Side-chain swaps in a nanobody against the toxin RelE

The nanobody covers a surface of RelE, a toxin from Actinomycetota, where strands bearing both hydrophobic side chains and arginines are bordered by helices and positively charged loops.

Target sequence: MTDQRYELVVAPTVRRQLTETLPEAVAFAAYEFITGPLLDNPHRVGKRLRPPLDDRHSARRGTYRVIYRIDDVHRRVTVVGVFSRADAYRKQ

Starting nanobody: EVQLVESGGGVVQPGRSLRLSCAASGFTSGYFVDSWVRQAPGKGLEWIGDIDYDGDTDYNPSLKSLVTISRDDSTNTLYLQMNSLRAEDTAIYYCAKYILLGDDYKILWGKGTLVTVSS

A model of the two together, with the target as the first chain:
């Protein structure tokens, strides 16, 4: 058993989503997930995607998905996308 | 360079069915979610549904019984089947494809195709 949490890196696009473009409720929910359960056990909370995207994982969280990569050597999780239904309402 | 093109729109009678297509005009690696969105005259955008890389679909609850999203993986063509069309389904229908690029992603939008439901 390990108590060590993963280090978090958030891609620039995701940082903008969490602070600017997502509805506040979705942004808070994604932030809490990304900074909590995701870092506690990134292998459990999502699934590995199939090739050619198999270097990434997806965690489905109701109205949004978090796309991330796991670096077990450096114990780092990089969040590369948050897909939300809200994006459909901001075409462009 | 990559463009998404919707097709299959037009004028249809109420109660009929219609299938829309969305095709990419170029290299299409890295797609992980495809979605359909519509905009009725004078209204905001309405999410219809999406299909992920693994084929799992999710739908707007108000439309779930009337629409089906599918994808032909050999051509990477996205489809929207609409049944029992009503006047309120008159809208411009857009497809969107989400592409993973390194440590980021992009959303590609189509130009839209008009569906008019009228007697």
């Amino acid at each position: 058993m390990t108590d060590q949490r993963y280090e978090l890196v958030v891609a620039p696009t995701v940082r903008r989503q969490l602070t600017e473009t997502l509805p506040e409720a979705v942004a808070f929910a994604a932030y809490e997930f990304i900074t909590g359960p995701l870092l506690d056990n990134p292998h459990r909370v999502g699934k590995r995607l199939r090739p050619p995207l198999d270097d990434r994982h997806s965690a489905r969280r109701g109205t949004y998905r978090v796309i991330y990569r796991i670096d077990d050597v450096h114990r780092r999780v990089t969040v590369v996308g948050v897909f939300s239904r809200a994006d459909a309402y901001r075409k462009q | 360079e990559v463009q998404l093109v919707e097709s299959g729109g037009g004028v249809v009678q109420p109660g009929r069915s219609l299938r829309l297509s969305c095709a990419a005009s170029g290299f299409t690696s890295g797609y992980f979610v495809d979605s359909w969105v519509r905009q009725a005259p004078g209204k905001g955008l309405e999410w219809i549904g999406d299909i992920d890389y693994d084929g799992d679909t999710d739908y707007n609850p108000s439309l779930k019984s009337l629409v089906t999203i599918s994808r032909d993986d050999s051509t990477n063509t996205l489809y929207l089947q609409m049944n029992s069309l009503r006047a309120e389904d008159t809208a411009i229908y857009y497809c969107a494809k989400y592409i993973l690029l390194g440590d980021d992603y992009k959303i590609l939008w189509g130009k839209g195709t008009l569906v008019t439901v009228s007697s």

Nothing here is measured in a laboratory: every structure and outcome is computed. Numbering runs sequentially along each chain, not by an antibody scheme. Swaps are always in the binder, and each candidate is built on and compared with the reference, the best design so far.

How would binding shift with V33L and D104E? V33 in CDR1 rests against target F83, and D104 in CDR3 hydrogen-bonds to target T13.

Result: It would probably not shift, and the reference stays. Both longer side chains only graze the target. A new backbone hydrogen bond from binder G102 to target R69 may offset the looser fit.

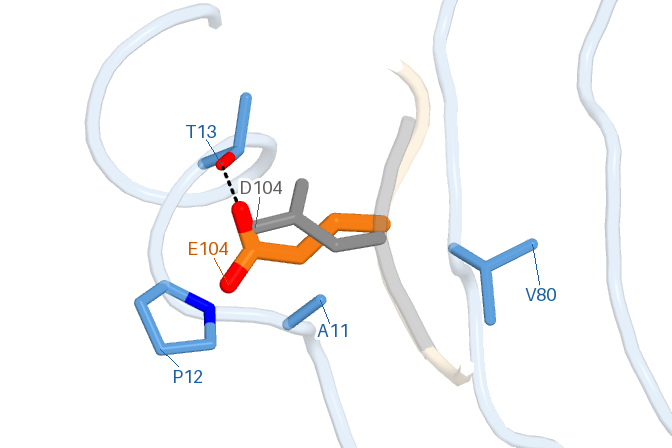
D104E near target T13 and V80, with the old side chain gray, the new one orange and target residues blue. The close-ups each come from a single predicted structure, whose polar contacts are dashed; a bond that most other predictions lack is treated as absent in the text.

What is the verdict on Y53V, D58Q, Y98N and D104N? Y53 in CDR2 lies against target R50 and L53, D58 pairs with target R60 and R85, Y98 in CDR3 meets target F83 and D87, and D104 bonds to target T13.

Result: Unfavourable, with weaker predicted binding. The candidate cannot be placed reliably. Losing two rings and two negative charges plausibly hurts, but no single swap can be blamed.

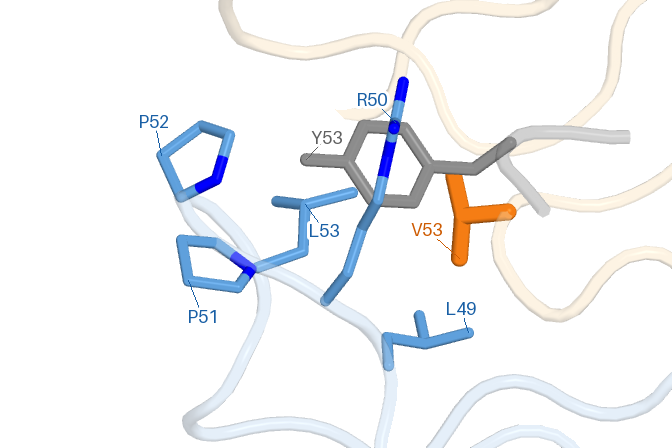
Y53V beside target R50, P51 and L53.

Are D52I, D54E, D103Q and D104F worth making? D52 touches target R65, D54 forms salt bridges with target K47 and R50, D103 forms one with target R69, and D104 bonds to target T13.

Result: Probably not; binding is predicted to fall sharply. No dependable pose emerges, though removing three acids probably suits this basic surface badly.

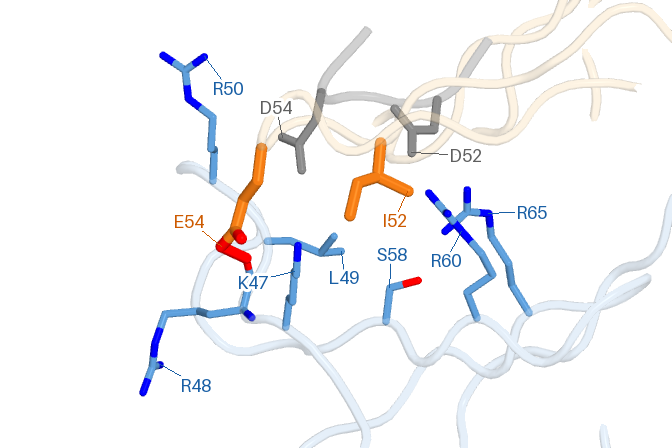
D54E and D52I near target K47, R50, R60 and R65.

How do D34E, Y53D, D54G and Y105V look? D34 has no steady partner, Y53 and D54 hold the target loop around R50, and Y105 in CDR3 contacts target T13, Q17 and G81.

Result: Poor; predicted binding deteriorates. The binder's placement is uncertain, so the loss of two rings and D54's salt bridges is only a possible cause.

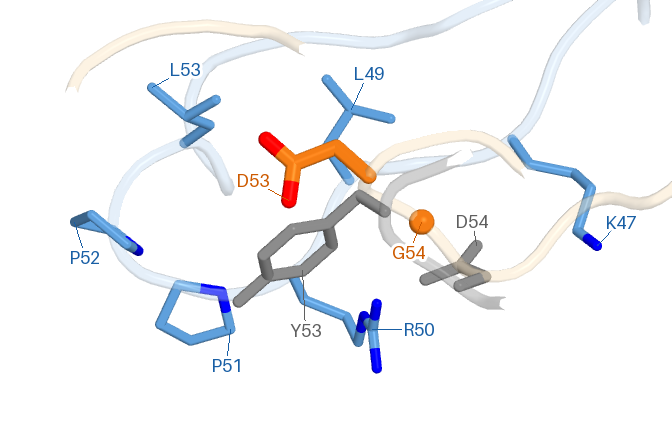
Y53D and D54G near target K47, R50 and L53.

Does G30V reduce affinity? G30 in CDR1 only brushes target L53.

Result: No, predicted affinity seems steady, and the swap is not kept. Valine settles against target L53, and binder Y53 against target P51, but this extra nonpolar contact apparently adds little.

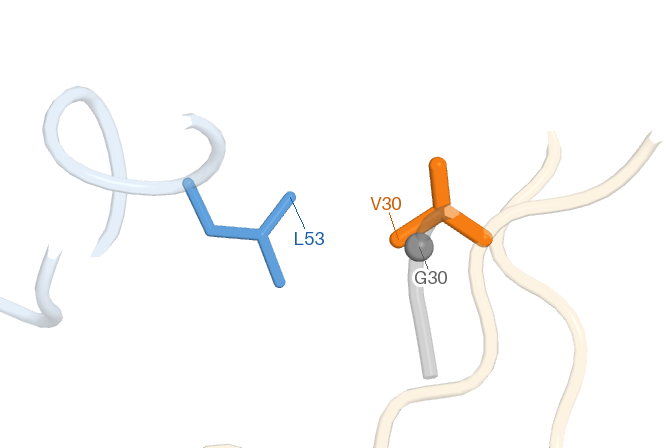
G30V beside target L53.

How would binding respond to D50P, Y53M, D54N and Y98F? D50 pairs with target R65, Y53 and D54 hold the target's R50 loop, and Y98 meets target F83 and D87.

Result: Little change is predicted, so the reference stands. The pose is different, however: M53 and N54 now lie by target T13, and P50 and F98 by target L53. Similar outcomes need not mean similar interfaces, so these swaps may not be harmless in the original pose.

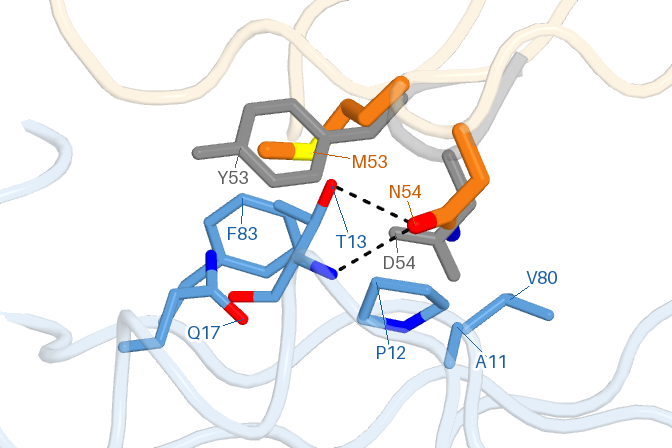
Y53M and D54N near target A11, T13 and F83, with the old binder laid onto the new pose.

What is the verdict on F32Y, D52W, Y53V and G102D? F32 in CDR1 covers target I67 and F83, D52 touches target R65, Y53 lines the target's R50 loop, and G102's backbone bonds to target R56.

Result: Unfavourable; modelled binding weakens, with no trustworthy pose to explain it. Both candidates containing Y53V fare worse, but neither isolates it.

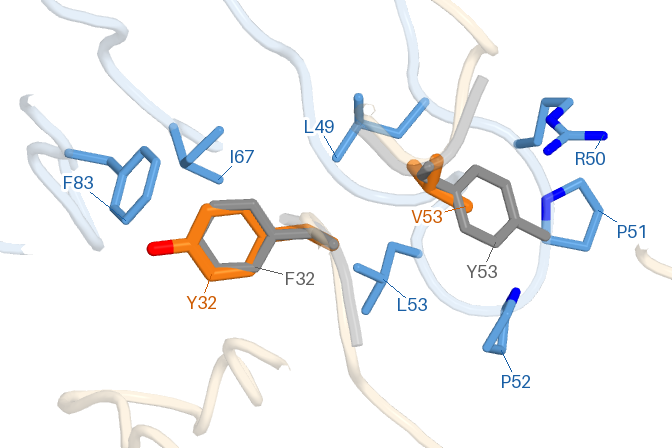
F32Y and Y53V with target R50, L53, I67 and F83.

Is Y98W worth making? The tyrosine sits against target F83 and D87.

Result: Not for binding; no change is expected, and tyrosine stays. Tryptophan keeps target F83 but loses D87, while binder Y94 leaves target K91. Another large ring seems an adequate substitute.

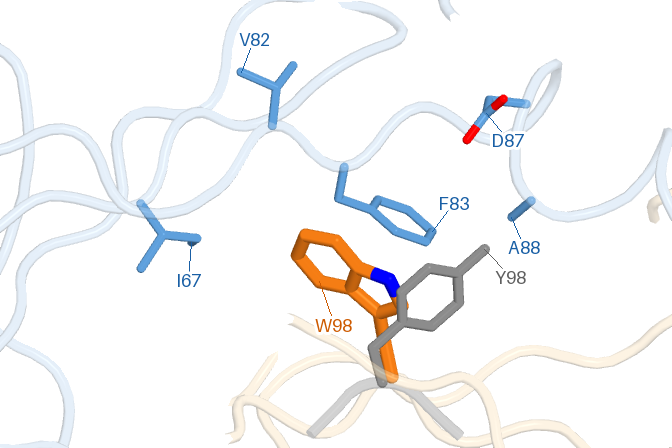
Y98W beside target F83 and D87.

How do Y53D and D104E look? Y53 rests on target R50 and L53 and bonds to the backbone of target P51, while D104 bonds to target T13.

Result: Promising; predicted binding improves, and this becomes the reference. D53 touches target R50 and bonds to its backbone, E104 only skims target T13, and binder Y105 gains target V82 and D87. An acid may suit the basic loop, and D104E earlier brought no gain alongside V33L, but neither swap is tested alone.

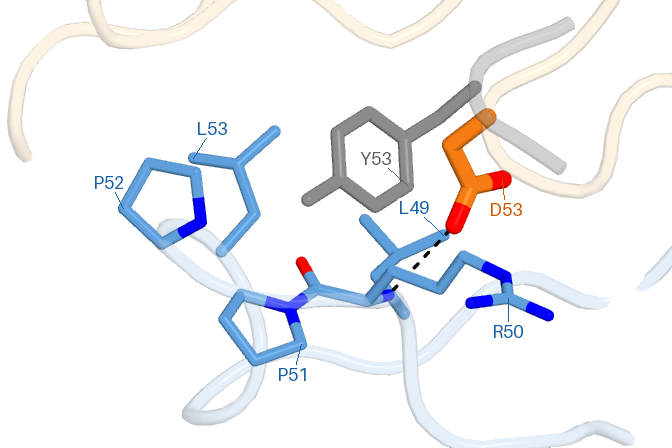
Y53D beside target R50, P51 and L53.

Does L100F reduce affinity? L100 in CDR3 nestles among target L53, R56 and I67.

Result: No, predicted affinity increases, and F100 joins the reference. It keeps those partners and reaches target V80, while binder F32 adds target L49, S58 and R65. The larger ring probably fills this mostly hydrophobic patch better.

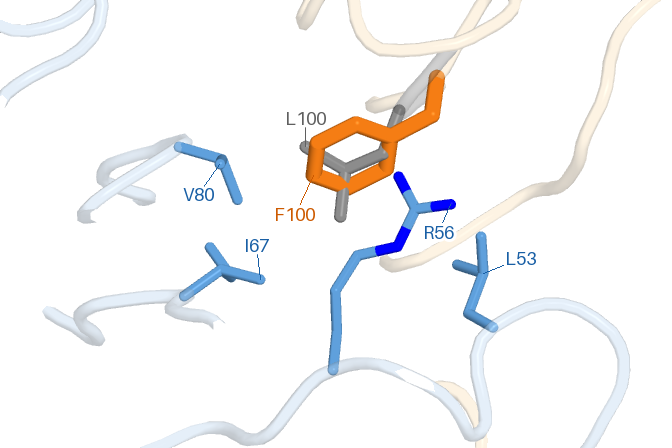
L100F among target L53, R56, I67 and V80.

How would binding shift with Y98S? Y98 still leans on target F83 and D87.

Result: It is predicted to weaken greatly. Serine touches target F83 but not D87, and binder F32 loses its added contacts. Since tryptophan also gives up target D87 without penalty, lost bulk is the likelier cause.

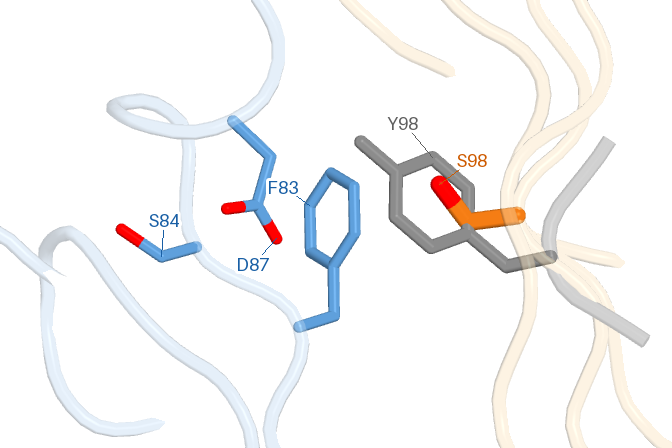
Y98S near target F83, S84 and D87.

What is the verdict on S29I? S29 in CDR1 lightly touches target P52 and L53.

Result: Neutral, with predicted binding unchanged, so serine stays. Isoleucine finds no lasting partner, suggesting that this position is peripheral.

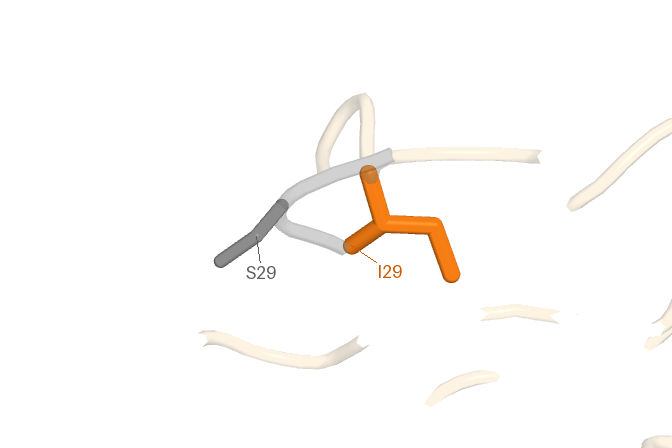
S29I, with no target residue close enough to draw.

Are Y98T, F100Q, G102D and D103E worth making? Y98 meets target F83 and D87, F100 fills the patch around target I67, G102 grazes target R56, and D103 pairs with target R69.

Result: Probably not; a large fall in binding is predicted. The pose shifts, and E103 touches target A11 instead of pairing with R69. Q100 bonds to the backbone of target V80, which apparently cannot make up for two lost rings and a salt bridge.

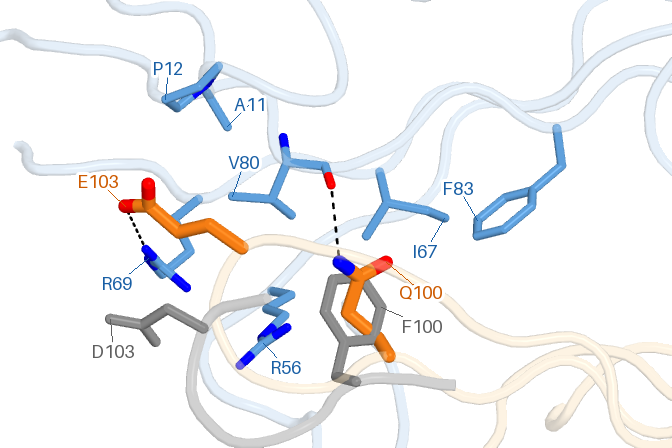
F100Q and D103E near target A11, R56, R69 and V80.

How does Y105V look? In the reference, Y105 lies over target G81 and V82 and bonds to the latter's backbone.

Result: Very poor; computed binding drops steeply. Valine scarcely reaches target V80 and G81. It is probably too short to cover this strand, and it has no hydroxyl to offer.

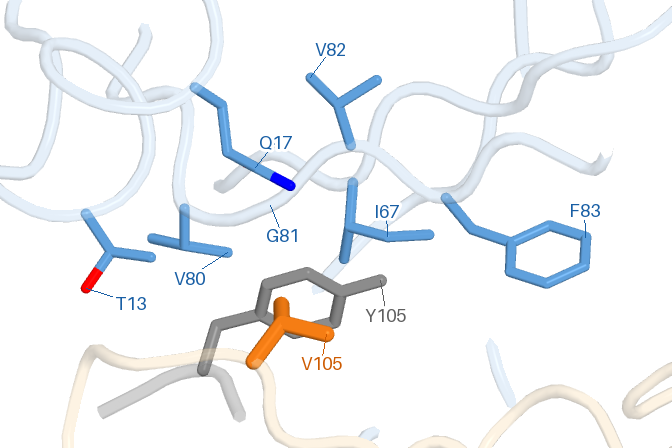
Y105V near target V80, G81 and V82.

Do Y31S, D53Y, I99L and E104D reduce affinity? Y31 brushes target L53, D53 hydrogen-bonds to target R50, and I99 and E104 have no steady partners.

Result: No, predicted affinity rises greatly, making this the reference. The restored Y53 lies against target L49, R50 and L53, and the restored D104 bonds to both the side chain and backbone of target T13. Binder F32 trades its added contacts for target G81 and V82. S31 and L99 make no steady target contact and may help by reshaping their loops. Reversing an earlier favourable pair within this gain hints that context matters, though the credit cannot be divided.

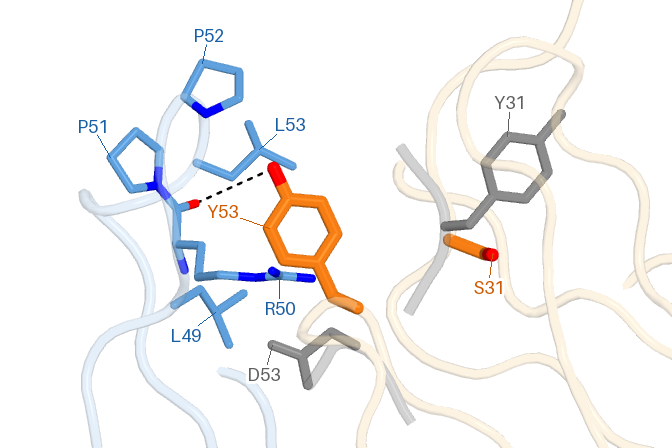
D53Y and Y31S with target L49, R50 and L53.

How would binding shift with F32L, D50W, D58E and Y105L? F32 covers target I67 and G81 to F83, D50 pairs with target R65, D58 with target R60 and R85, and Y105 spans target T13, V14, G81 and V82.

Result: It is expected to weaken greatly. Both leucines touch target F83 but miss G81 and V82, W50 replaces a salt bridge with packing, and E58 switches to target R65. Poorer strand coverage and rearranged charge pairs may both contribute.

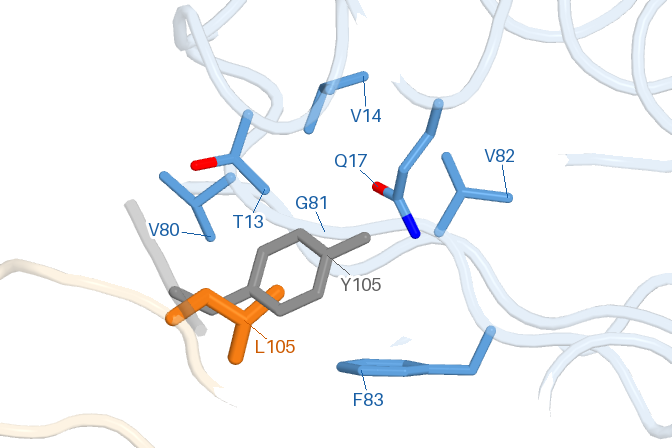
Y105L near target T13, G81, V82 and F83.

What is the verdict on V33L, D52E, F100L and Y105V? V33 touches target F83, D52 now pairs with target R60, F100 meets target L53, R56 and I67, and Y105 links the target's T13 helix to its G81 strand.

Result: Strongly unfavourable, with much weaker predicted binding. The pose shifts, leaving V105 with only target F83, although E52 pairs with target K47, R60 and R65. The earlier single swaps at 100 and 105 suggest that the lost rings outweigh these extra salt bridges.

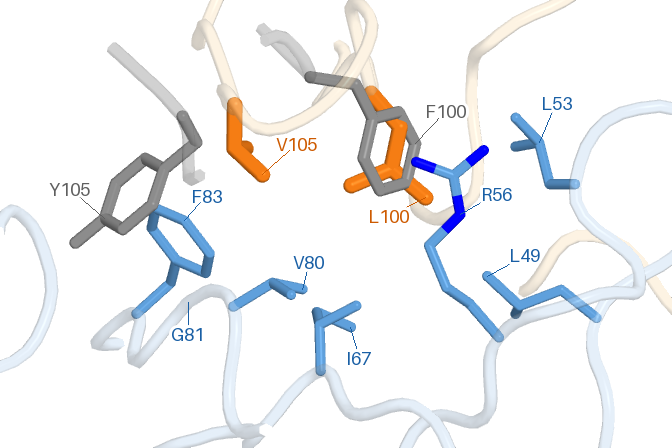
F100L and Y105V near target L53, R56, I67 and F83.

The best design overall carries Y31S, I99L and L100F. Its modelled interface is confident, and it is predicted to bind far better than the start.

Final nanobody: EVQLVESGGGVVQPGRSLRLSCAASGFTSGSFVDSWVRQAPGKGLEWIGDIDYDGDTDYNPSLKSLVTISRDDSTNTLYLQMNSLRAEDTAIYYCAKYLFLGDDYKILWGKGTLVTVSS

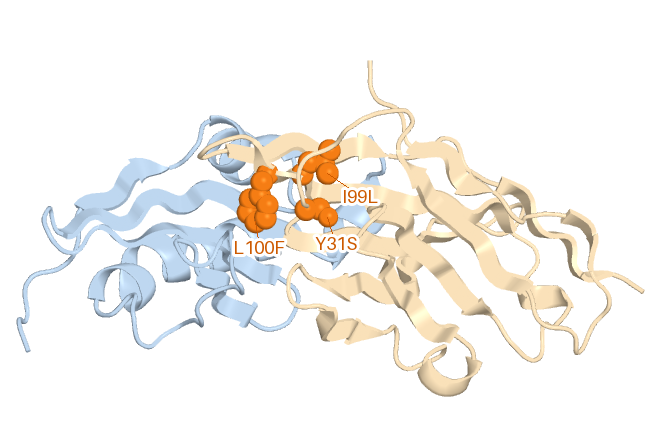
The final complex, with the target pale blue, the binder pale orange and side chains that differ from the start as orange spheres.

Against this target, the predictions favour an aromatic centre bordered by acids. Single swaps give the clearest support to three binder positions: a large ring at 98 against target F83, phenylalanine at 100 by target L53 and I67, and tyrosine at 105 along target G81 and V82. Binder F32, Y53 and D104 also fit well in the final model, though they are only ever changed alongside other residues.

Around that centre, binder aspartates 50, 52, 54, 56 and 58 meet target K47, R50, R60, R65 and R85, and binder D103 meets target R69. The predictions favour keeping this charge pattern, show no reward for added hydrophobic bulk at 29 or 30, and argue against removing several acids together or putting small side chains at 98 or 105.